A binder for this site on deoxyribodipyrimidine photo-lyase from Methylococcaceae has to satisfy two kinds of chemistry at once. Aromatic and aliphatic side chains on the target's strands and helices offer greasy surface to bury, but among them lie charged groups, amides and exposed backbone, which need new partners if they lose their water.

Target sequence: MSKPRYRTSLFIFRRDLRLADNTALNAALQSTQRVLACFVFDPRQIEAHPYRSQPALQFMLESLNDLQTQCLAHGGRLYLFGERPEAVVEHLHRQQSIEAVFVNRDYTPFSRQRDRELELCCEKLGIGFHSHATCC

Starting minibinder, 70 residues: QEDVEYYYFEKNHFKVLIYILDSIIKSTKSSKIKKKAKKLKKEIEKKMKTPNGDYEKDFQSYFKQVMELL

A model of the two together, with the target as the first chain:
């Protein structure tokens, strides 16, 4: 039995709204004593296209509600934030002493820039940043 | 030293509901749903300004009301 590398870390759900077969979440759980799991409604994405359908929004909310139930079953909780990911990380570093951030890499446009900004934020704070590729 | 922001998690949970309500207001073709969403948004904004009572109960109630608009 080995000690976890981190006492507390943050895992950020993006399009991977599931617990099963979640590469970055598994990595967080294997290396951390306490994982804070969250979903971030980034203001930059919320200003996105007005064509977003009601059925898609309903499905997303049902998925988030289901995830919350699963997190509670593991003694945790799914947190929701309406801020930029960098602001969330900075706050949780101060308030929850998070030591690392875990994400699955996302295919969407500009995801590379957002992950770079988040990585730079983590470097500035002296915390780990772990981005897991989703394919080959 | 700066004051630690009180109720950070609670504030963010309500902010998310407001973002969802704004999306409903912009996209819905029903004037009834639009009115309900605007009214609920105002109610949540008031709660954020003057937090009182049971946060968990209030959040779950607001979340359920948002789901019912969809």
């Amino acid at each position: 039995m080995s000690k976890p590398r981190y006492r507390t870390s943050l895992f950020i759900f993006r399009r991977d709204l599931r617990l099963a077969d979640n590469t970055a979440l598994n990595a967080a759980l294997q290396s951390t004593q306490r994982v804070l799991a969250c979903f971030v409604f980034d203001p930059r994405q919320i200003e996105a296209h007005p064509y977003r359908s009601q059925p898609a929004l309903q499905f997303m909310l049902e998925s988030l509600n289901d995830l919350q139930t699963q997190c509670l079953a593991h003694g945790g909780r799914l947190y929701l934030f309406g801020e930029r990911p960098e602001a969330v990380v900075e706050h949780l570093h101060r308030q929850q002493s998070i030591e690392a951030v875990f994400v699955n890499r996302d295919y969407t446009p500009f995801s590379r820039q957002r992950d770079r900004e988040l990585e730079l934020c983590c470097e500035k704070l002296g915390i780990g940043f772990h981005s897991h590729a989703t394919c080959c | 030293q700066e004051d630690v922001e009180y109720y950070y998690f609670e504030k963010n949970h309500f902010k998310v509901l407001i973002y969802i309500l704004d999306s409903i207001i912009k996209s819905t073709k029903s004037s009834k749903i639009k009115k309900k969403a605007k009214k609920l948004k105002k109610e949540i904004e008031k709660k954020m300004k003057t937090p009182n009572g049971d946060y968990e109960k209030d959040f779950q109630s607001y979340f359920k009301q948002v789901m019912e608009l969809l």

The binder's first helix lies across the target strands bearing Phe41 and Tyr79 to Phe81, while its third helix meets the target helix around Leu61. All structures and effects described here are computed predictions, plausible but untested by experiment. Each trial modifies the best design so far, called the parent sequence, and is judged against it.

## Trial 1: positions 16, 20 and 24

Changing Val16 to Trp, Ile20 to Arg and Ile24 to Asn is predicted to be very harmful to binding. In the parent sequence, Val16 sits against target Phe41, Leu80 and Phe81, Ile20 against target Phe41, Leu57 and Leu61, and Ile24 at the fringe. The variant cannot be placed reliably. A bulky ring and a charge may disrupt this hydrophobic patch, though no single change can be blamed.

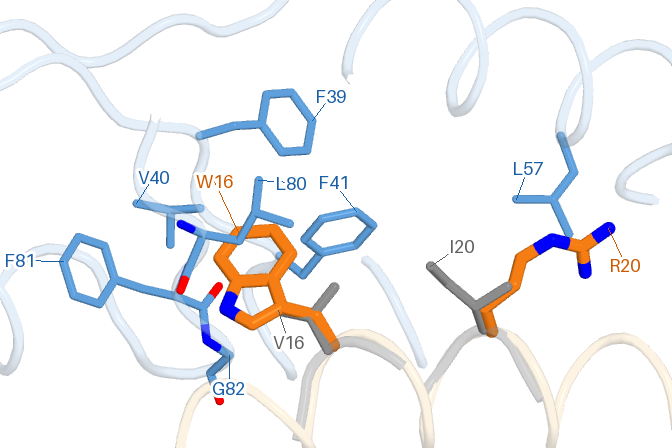
Val16 to Trp and Ile20 to Arg, laid onto the earlier pose near target Phe41, Leu57 and Phe81, with old side chains gray, new ones orange and target residues blue. The close-ups each come from a single predicted structure, whose polar contacts are dashed; some don't hold up in repeat predictions, and the text doesn't count them.

## Trial 2: positions 8, 19 and 23

With Tyr8 to Ser, Tyr19 to Phe and Ser23 to Met in place, the binder is predicted to underperform the parent sequence. Tyr8 normally covers target Phe81 and His91 and hydrogen bonds to target Glu83. Tyr19 bonds to the backbone of target Gly82, and Ser23 grazes target Leu57. Losing a ring and both tyrosine hydroxyls could explain the decline, but the variant's pose is too uncertain to tell.

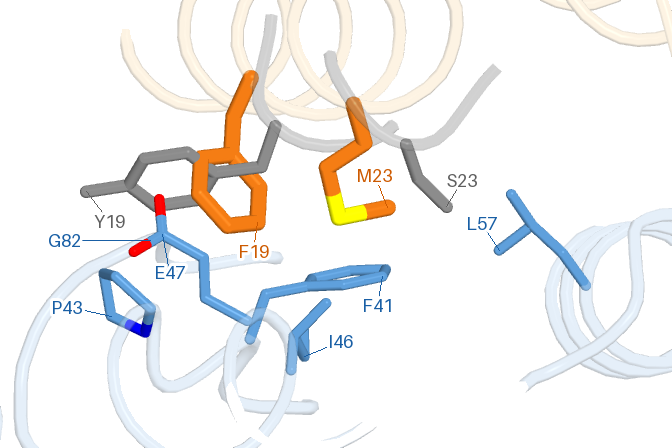
Tyr19 to Phe and Ser23 to Met, near target Ile46, Leu57 and Gly82.

## Trial 3: positions 8, 56 and 63

Changing Tyr8 to Met, Glu56 to Gln and Phe63 to Leu is expected to weaken binding. Met8 finds no lasting partner, and neutral Gln56 gives up the salt bridge to target Arg77. On the third helix, Leu63 adds contact with target Leu61, apparently too little to offset the losses.

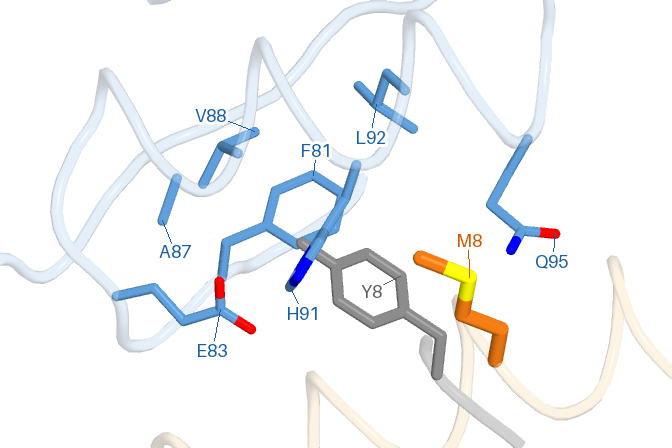
Tyr8 to Met, near target Phe81, Glu83 and His91.

## Trial 4: positions 12, 23 and 63

After Asn12 to Gln, Ser23 to Ile and Phe63 to Met, the binder is predicted to bind more tightly. Gln12, a methylene longer, keeps the hydrogen bond to the backbone of target Gly82 and adds one to target Glu83. Ile23 lays hydrocarbon against target Ile46 and Leu57, while Met63 largely withdraws from target Asn65. Either gain could outweigh the loss of binder Lys15's salt bridge to target Glu83. All three changes carry forward.

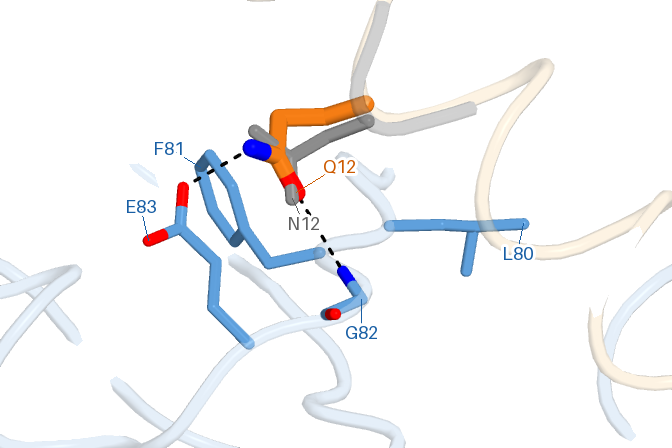
Asn12 to Gln, near target Phe81, Gly82 and Glu83.

## Trial 5: positions 11 and 19

The binder with Lys11 to Asn and Tyr19 to Asn is a stronger predicted hit than the parent sequence. Tyr19 rests on target Pro43 and Ile46, whereas Asn19 hydrogen bonds to the backbone of target Phe41 and Gly82. A short amide can both donate and accept hydrogen bonds, which suits exposed backbone. Position 11 makes no lasting contact either way, so Asn19 is the likelier cause. Both changes are kept.

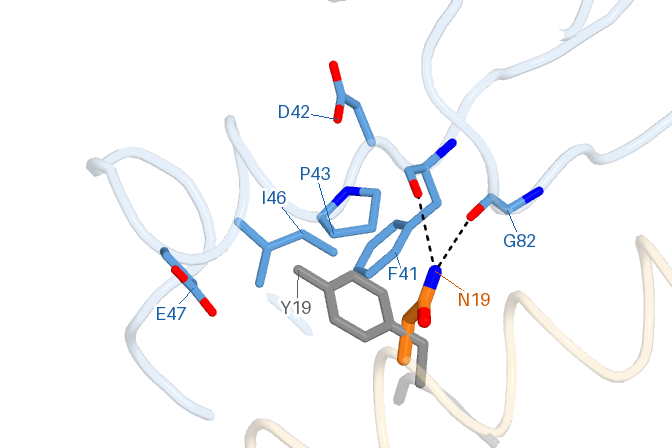
Tyr19 to Asn, near target Phe41, Pro43, Ile46 and Gly82.

## Trial 6: positions 5 and 56

For predicted binding, Glu5 to Asp together with Glu56 to Asp is inconsequential. Both acids shorten but keep their charge. Position 5 trades a hydrogen bond with target His91 for one with target Gln96, and Asp56 forms a salt bridge with target Arg77. Neither change is kept.

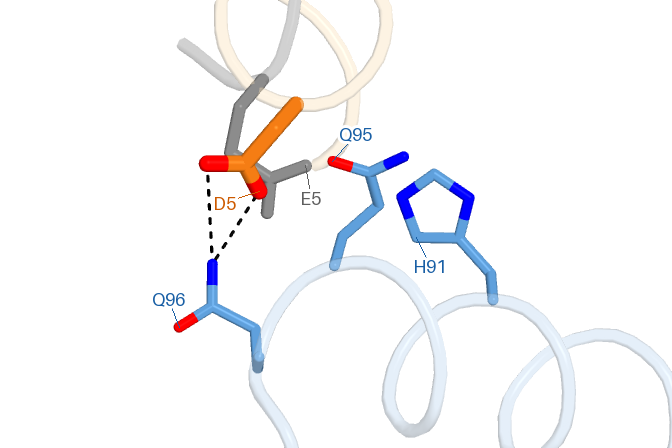
Glu5 to Asp, near target His91, Gln95 and Gln96.

## Trial 7: position 6

With Tyr6 to Glu in place, the binder is predicted to match the parent sequence. The tyrosine has no regular partner, while the glutamate pairs with target Arg77. An exposed salt bridge often gains little because water already solvates both charges, which may be the case here. The parent sequence stands.

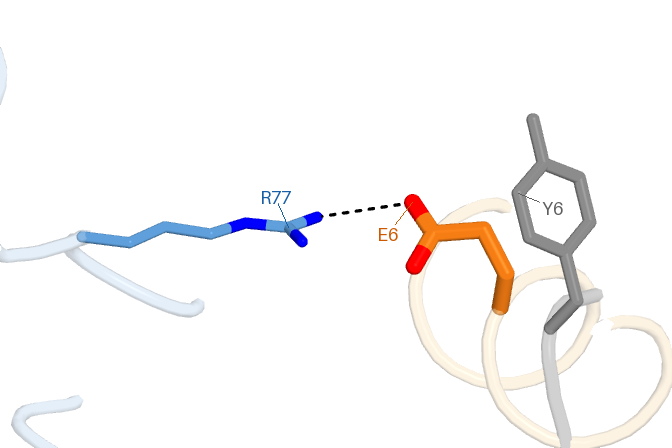
Tyr6 to Glu, near target Arg77.

## Trial 8: position 27

Ser27 to Thr is expected to leave binding as it is. Serine only brushes target Gln54, and threonine brushes target Arg52 as well, so the extra methyl group probably buries little surface. Serine stays.

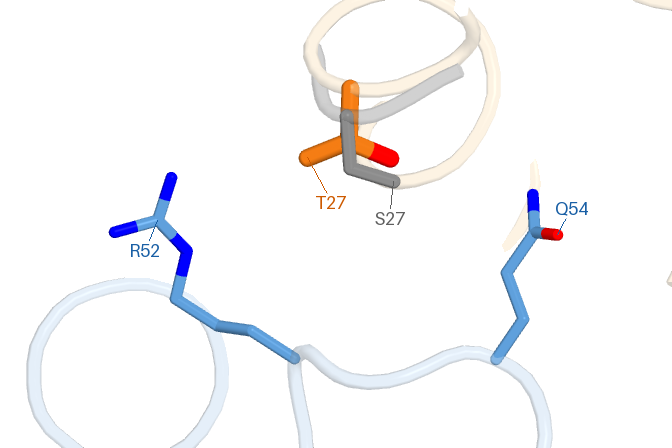
Ser27 to Thr, near target Arg52 and Gln54.

## Trial 9: positions 5, 8 and 12

After Glu5 to Leu, Tyr8 to Thr and Gln12 to Asn, the binder is predicted to bind far more loosely. Leu5 lets go of target His91 and Gln95, and Thr8 of target Phe81 and His91. Asn12 still meets target Phe81 but loses the hydrogen bonds to target Gly82 and Glu83. Successive turns of the first helix lose contacts together, so their shares of the damage cannot be separated.

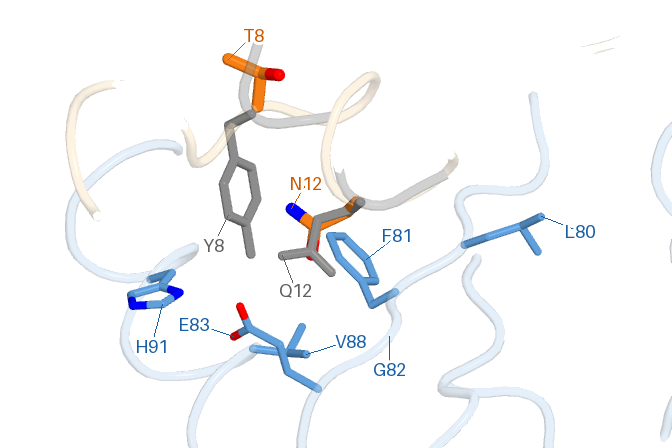
Gln12 to Asn and Tyr8 to Thr, near target Phe81, Glu83 and His91.

## Trial 10: positions 8 and 19

The binder with Tyr8 to His and Asn19 to Phe is a much weaker predicted hit than the parent sequence. The smaller ring of His8 retains target His91 but loses target Phe81. Phe19 lies against target Pro43 and Gly82, yet its side chain cannot replace the asparagine's hydrogen bonds to the target backbone. Both losses plausibly contribute.

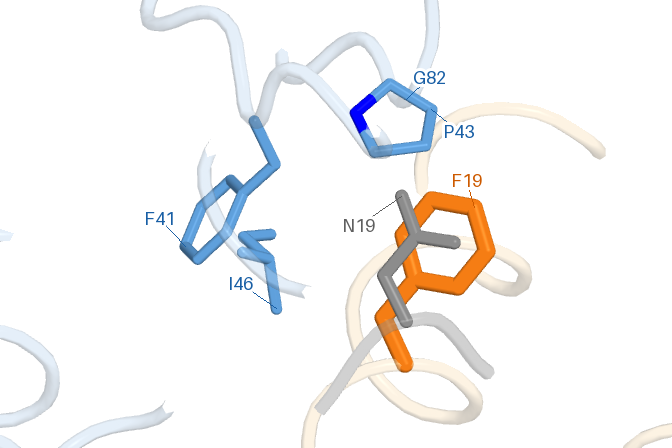
Asn19 to Phe, near target Phe41, Pro43 and Gly82.

## Trial 11: position 13

For binding to the target, His13 to Ala is predicted to be beneficial. Histidine hydrogen bonds to the backbone of target Leu80. Alanine loses the imidazole but still touches that leucine, and binder Phe59 now reaches it too. A small side chain may let the helices settle more snugly against the strand, outweighing what histidine offers. Ala13 joins the parent sequence.

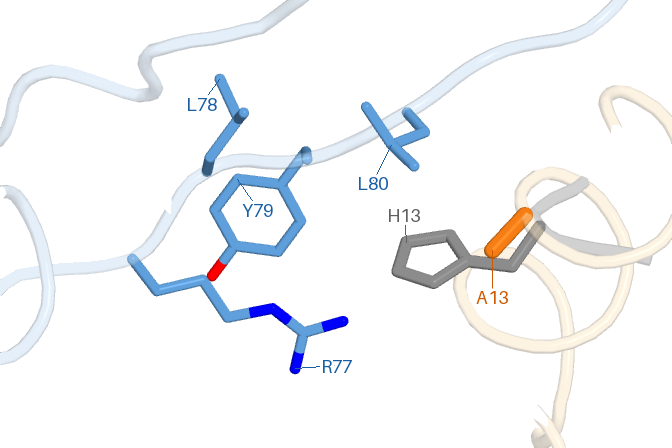
His13 to Ala, near target Tyr79 and Leu80.

## Trial 12: position 8

With Tyr8 to Leu in place, the binder is predicted to fall far short of the parent sequence. Leucine loses target Phe81 and scarcely reaches target His91, which also loses its hydrogen bond with binder Glu5. This trial isolates position 8 and suggests that hydrophobicity is not enough: spanning these target rings seems to take tyrosine's long, flat side chain.

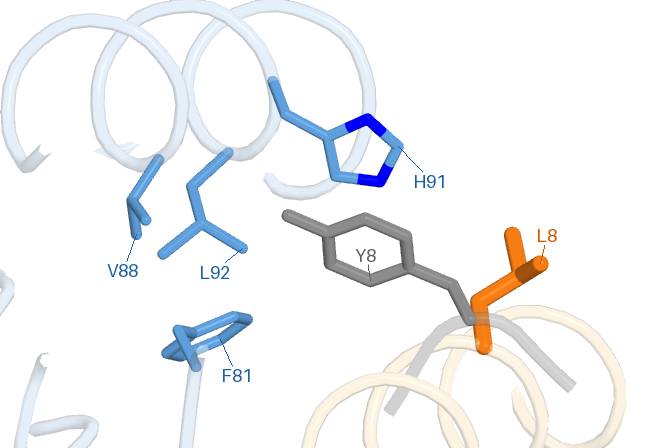
Tyr8 to Leu, near target Phe81 and His91.

## Trial 13: position 27

Ser27 to Thr, now alongside Ala13, is expected to make no real difference to binding. This time threonine hydrogen bonds to target Gln54, which serine only skims. A bond at the rim may simply replace one to water, and the change is not kept.

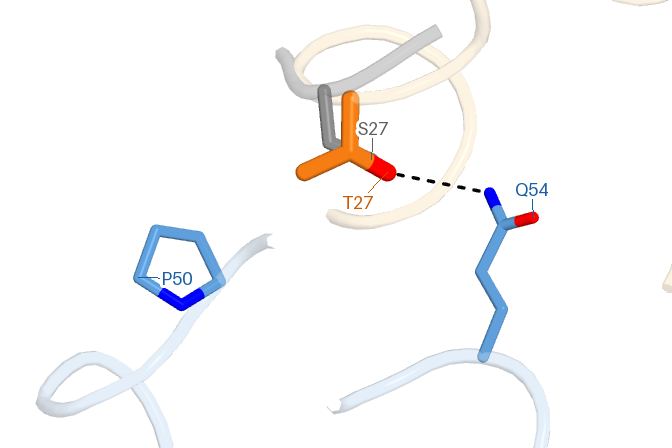
Ser27 to Thr, near target Pro50 and Gln54.

## Trial 14: position 67

After Met67 to Lys, the binder is predicted to bind as before. On the third helix, methionine contacts target Leu61 and Glu62. Lysine keeps the leucine contact, presumably through its hydrocarbon stem, but forms no salt bridge with the glutamate. Methionine remains.

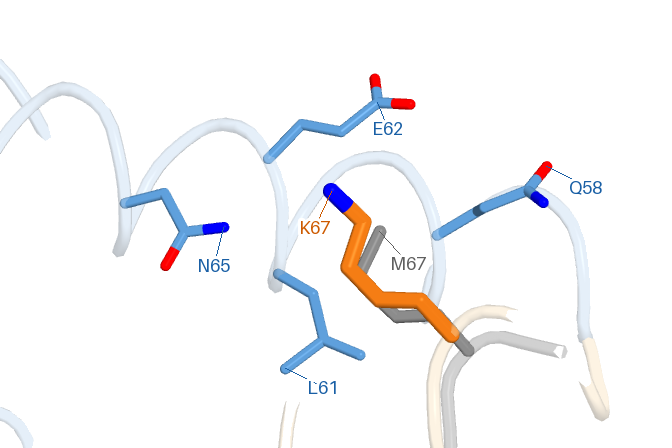
Met67 to Lys, near target Leu61 and Glu62.

## Trial 15: positions 3, 6 and 20

The binder with Asp3 to Glu, Tyr6 to Glu and Ile20 to Ser is a stronger predicted hit than the parent sequence. Glu3 stays clear of the target, and Glu6 pairs with target Arg77, as it does without benefit in trial 7. Ser20 leaves target Phe41 and Leu61 for target Leu57. Elsewhere, binder Glu5 and Ser27 gain hydrogen bonds to target Gln96 and Gln54, respectively. The first helix may have reseated slightly, but the contacts do not single out a cause. All three changes carry forward.

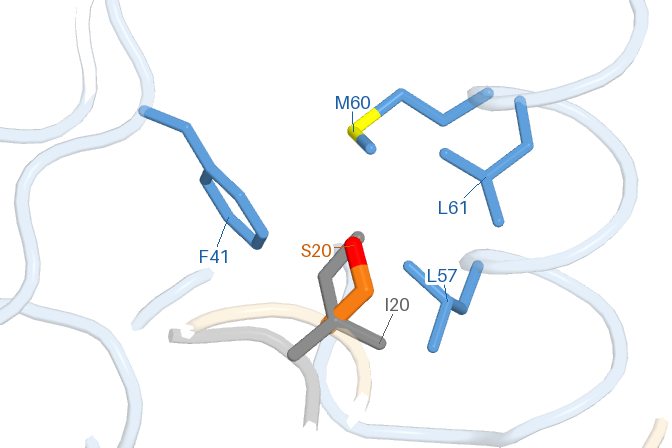
Ile20 to Ser, near target Phe41, Leu57 and Leu61.

## Trial 16: positions 5 and 27

Changing Glu5 to Met and Ser27 to Thr is inconsequential for predicted binding. Met5 stays against target Gln95 but forfeits the hydrogen bonds to target His91 and Gln96, which suggests that they are worth little. Thr27 preserves serine's bond to target Gln54. The parent sequence is unchanged.

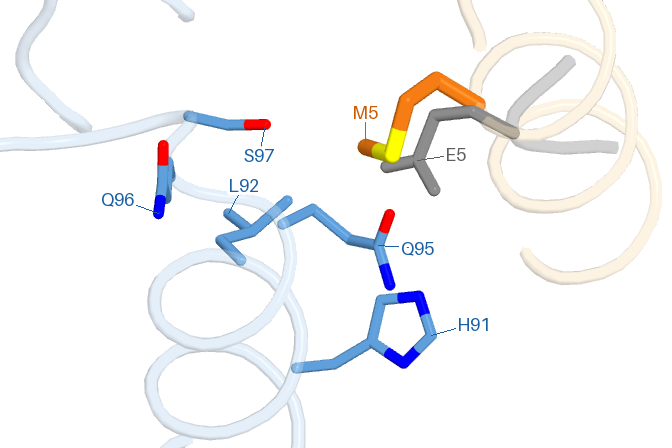
Glu5 to Met, near target His91, Gln95 and Gln96.

## Trial 17: positions 5, 31 and 67

With Glu5 to Met, Ser31 to Lys and Met67 to Leu in place, the binder is predicted to perform on a par with the parent sequence. Met5 exchanges hydrogen bonds for packing along target Gln95 and Gln96. Position 31, on the second helix, lies off the interface, and Leu67 keeps target Leu61 while losing target Glu62. These look like even trades, and none is kept.

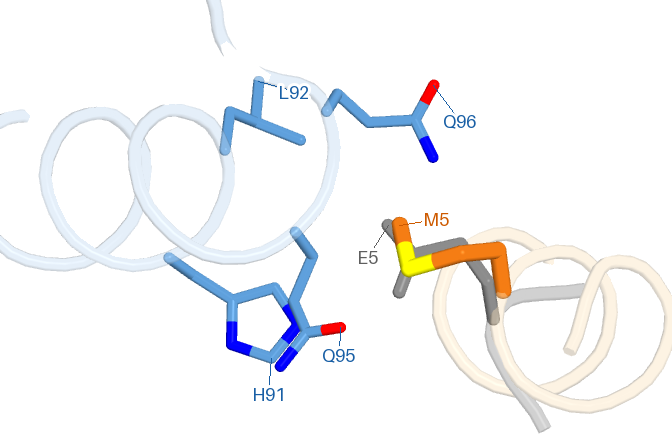
Glu5 to Met, near target His91, Leu92, Gln95 and Gln96.

## Trial 18: positions 8 and 60

Changing Tyr8 to Asp and Gln60 to Glu is expected to weaken binding. Asp8 loses the packing on target Phe81 and His91 and the hydrogen bond to target Glu83, whose charge may also repel it. Binder Tyr7 takes up contacts with target Phe81 and Glu83 without restoring the result. Position 60 loses only a glancing touch on target Asn65, making position 8 the likelier culprit.

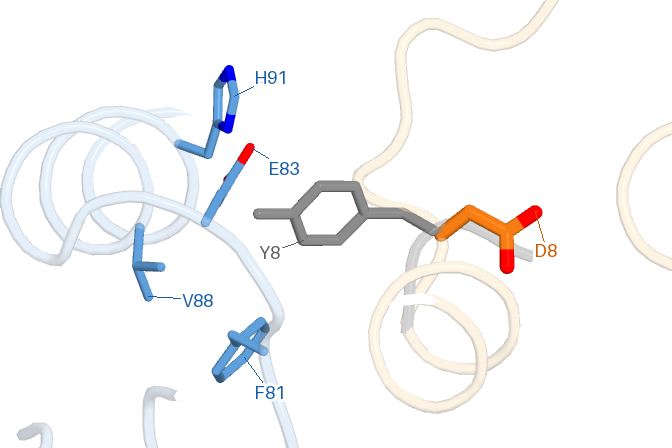
Tyr8 to Asp, near target Phe81, Glu83 and His91.

## Trial 19: positions 20 and 28

After Ser20 to Tyr and Thr28 to Tyr, the binder is predicted to bind about as before. Tyr20 extends beyond target Leu57 to target Phe41, Met60, Leu61 and Leu64. Tyr28, in a loop, hydrogen bonds to the backbone of target Arg52 and Gln54, while binder Ser27 loses its bond to that glutamine. The contacts do not explain why this larger interface brings no gain. Neither change is kept.

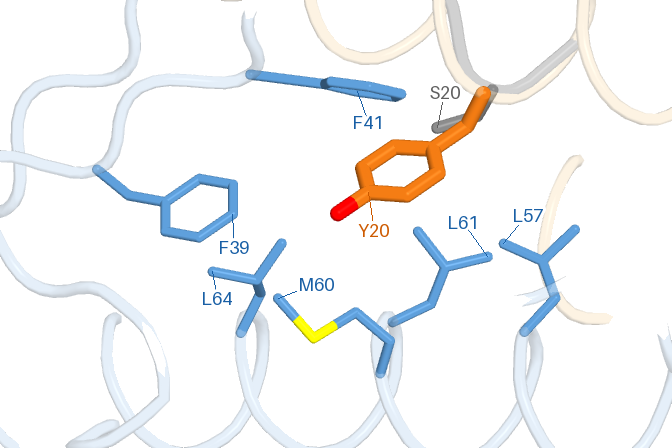
Ser20 to Tyr, near target Phe41, Leu57, Met60, Leu61 and Leu64.

## The resulting design

The best design overall comes from trial 15 and is predicted to bind far better than the starting one. It carries Asp3 to Glu, Tyr6 to Glu, Lys11 to Asn, Asn12 to Gln, His13 to Ala, Tyr19 to Asn, Ile20 to Ser, Ser23 to Ile and Phe63 to Met, and its interface is modelled with confidence.

Final sequence: QEEVEEYYFENQAFKVLINSLDIIIKSTKSSKIKKKAKKLKKEIEKKMKTPNGDYEKDFQSYMKQVMELL

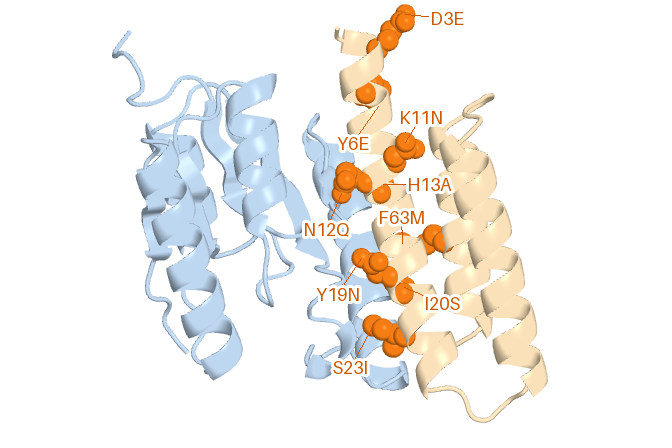
The final complex, with the target pale blue, the binder pale orange and side chains that differ from the start as orange spheres.

## What this target wants from a binder

The predictions favor a first helix that covers the target's hydrophobic strand surface and hydrogen bonds to the backbone beside it. The clearest preference is for tyrosine at binder position 8, against target Phe81 and His91. Binder Phe9 and Val16 extend the hydrophobic contact, although neither is tested alone. At position 13, facing target Leu80, a small alanine does better than histidine.

Evidence from combined changes favors amides at binder positions 12 and 19: glutamine to reach target Gly82 and Glu83, and asparagine for the backbone of target Phe41 and Gly82. It also favors isoleucine at position 23, against target Ile46 and Leu57. Binder position 20 accommodates both serine and tyrosine, while position 67 accepts methionine, leucine or lysine, each offering hydrocarbon to target Leu61.

The predictions argue against replacing binder Tyr8 and, less directly, against phenylalanine at position 19 or tryptophan at 16 combined with arginine at 20. Extra polar contacts at the rim, such as those to target Arg77 and Gln54, bring no clear predicted gain on their own.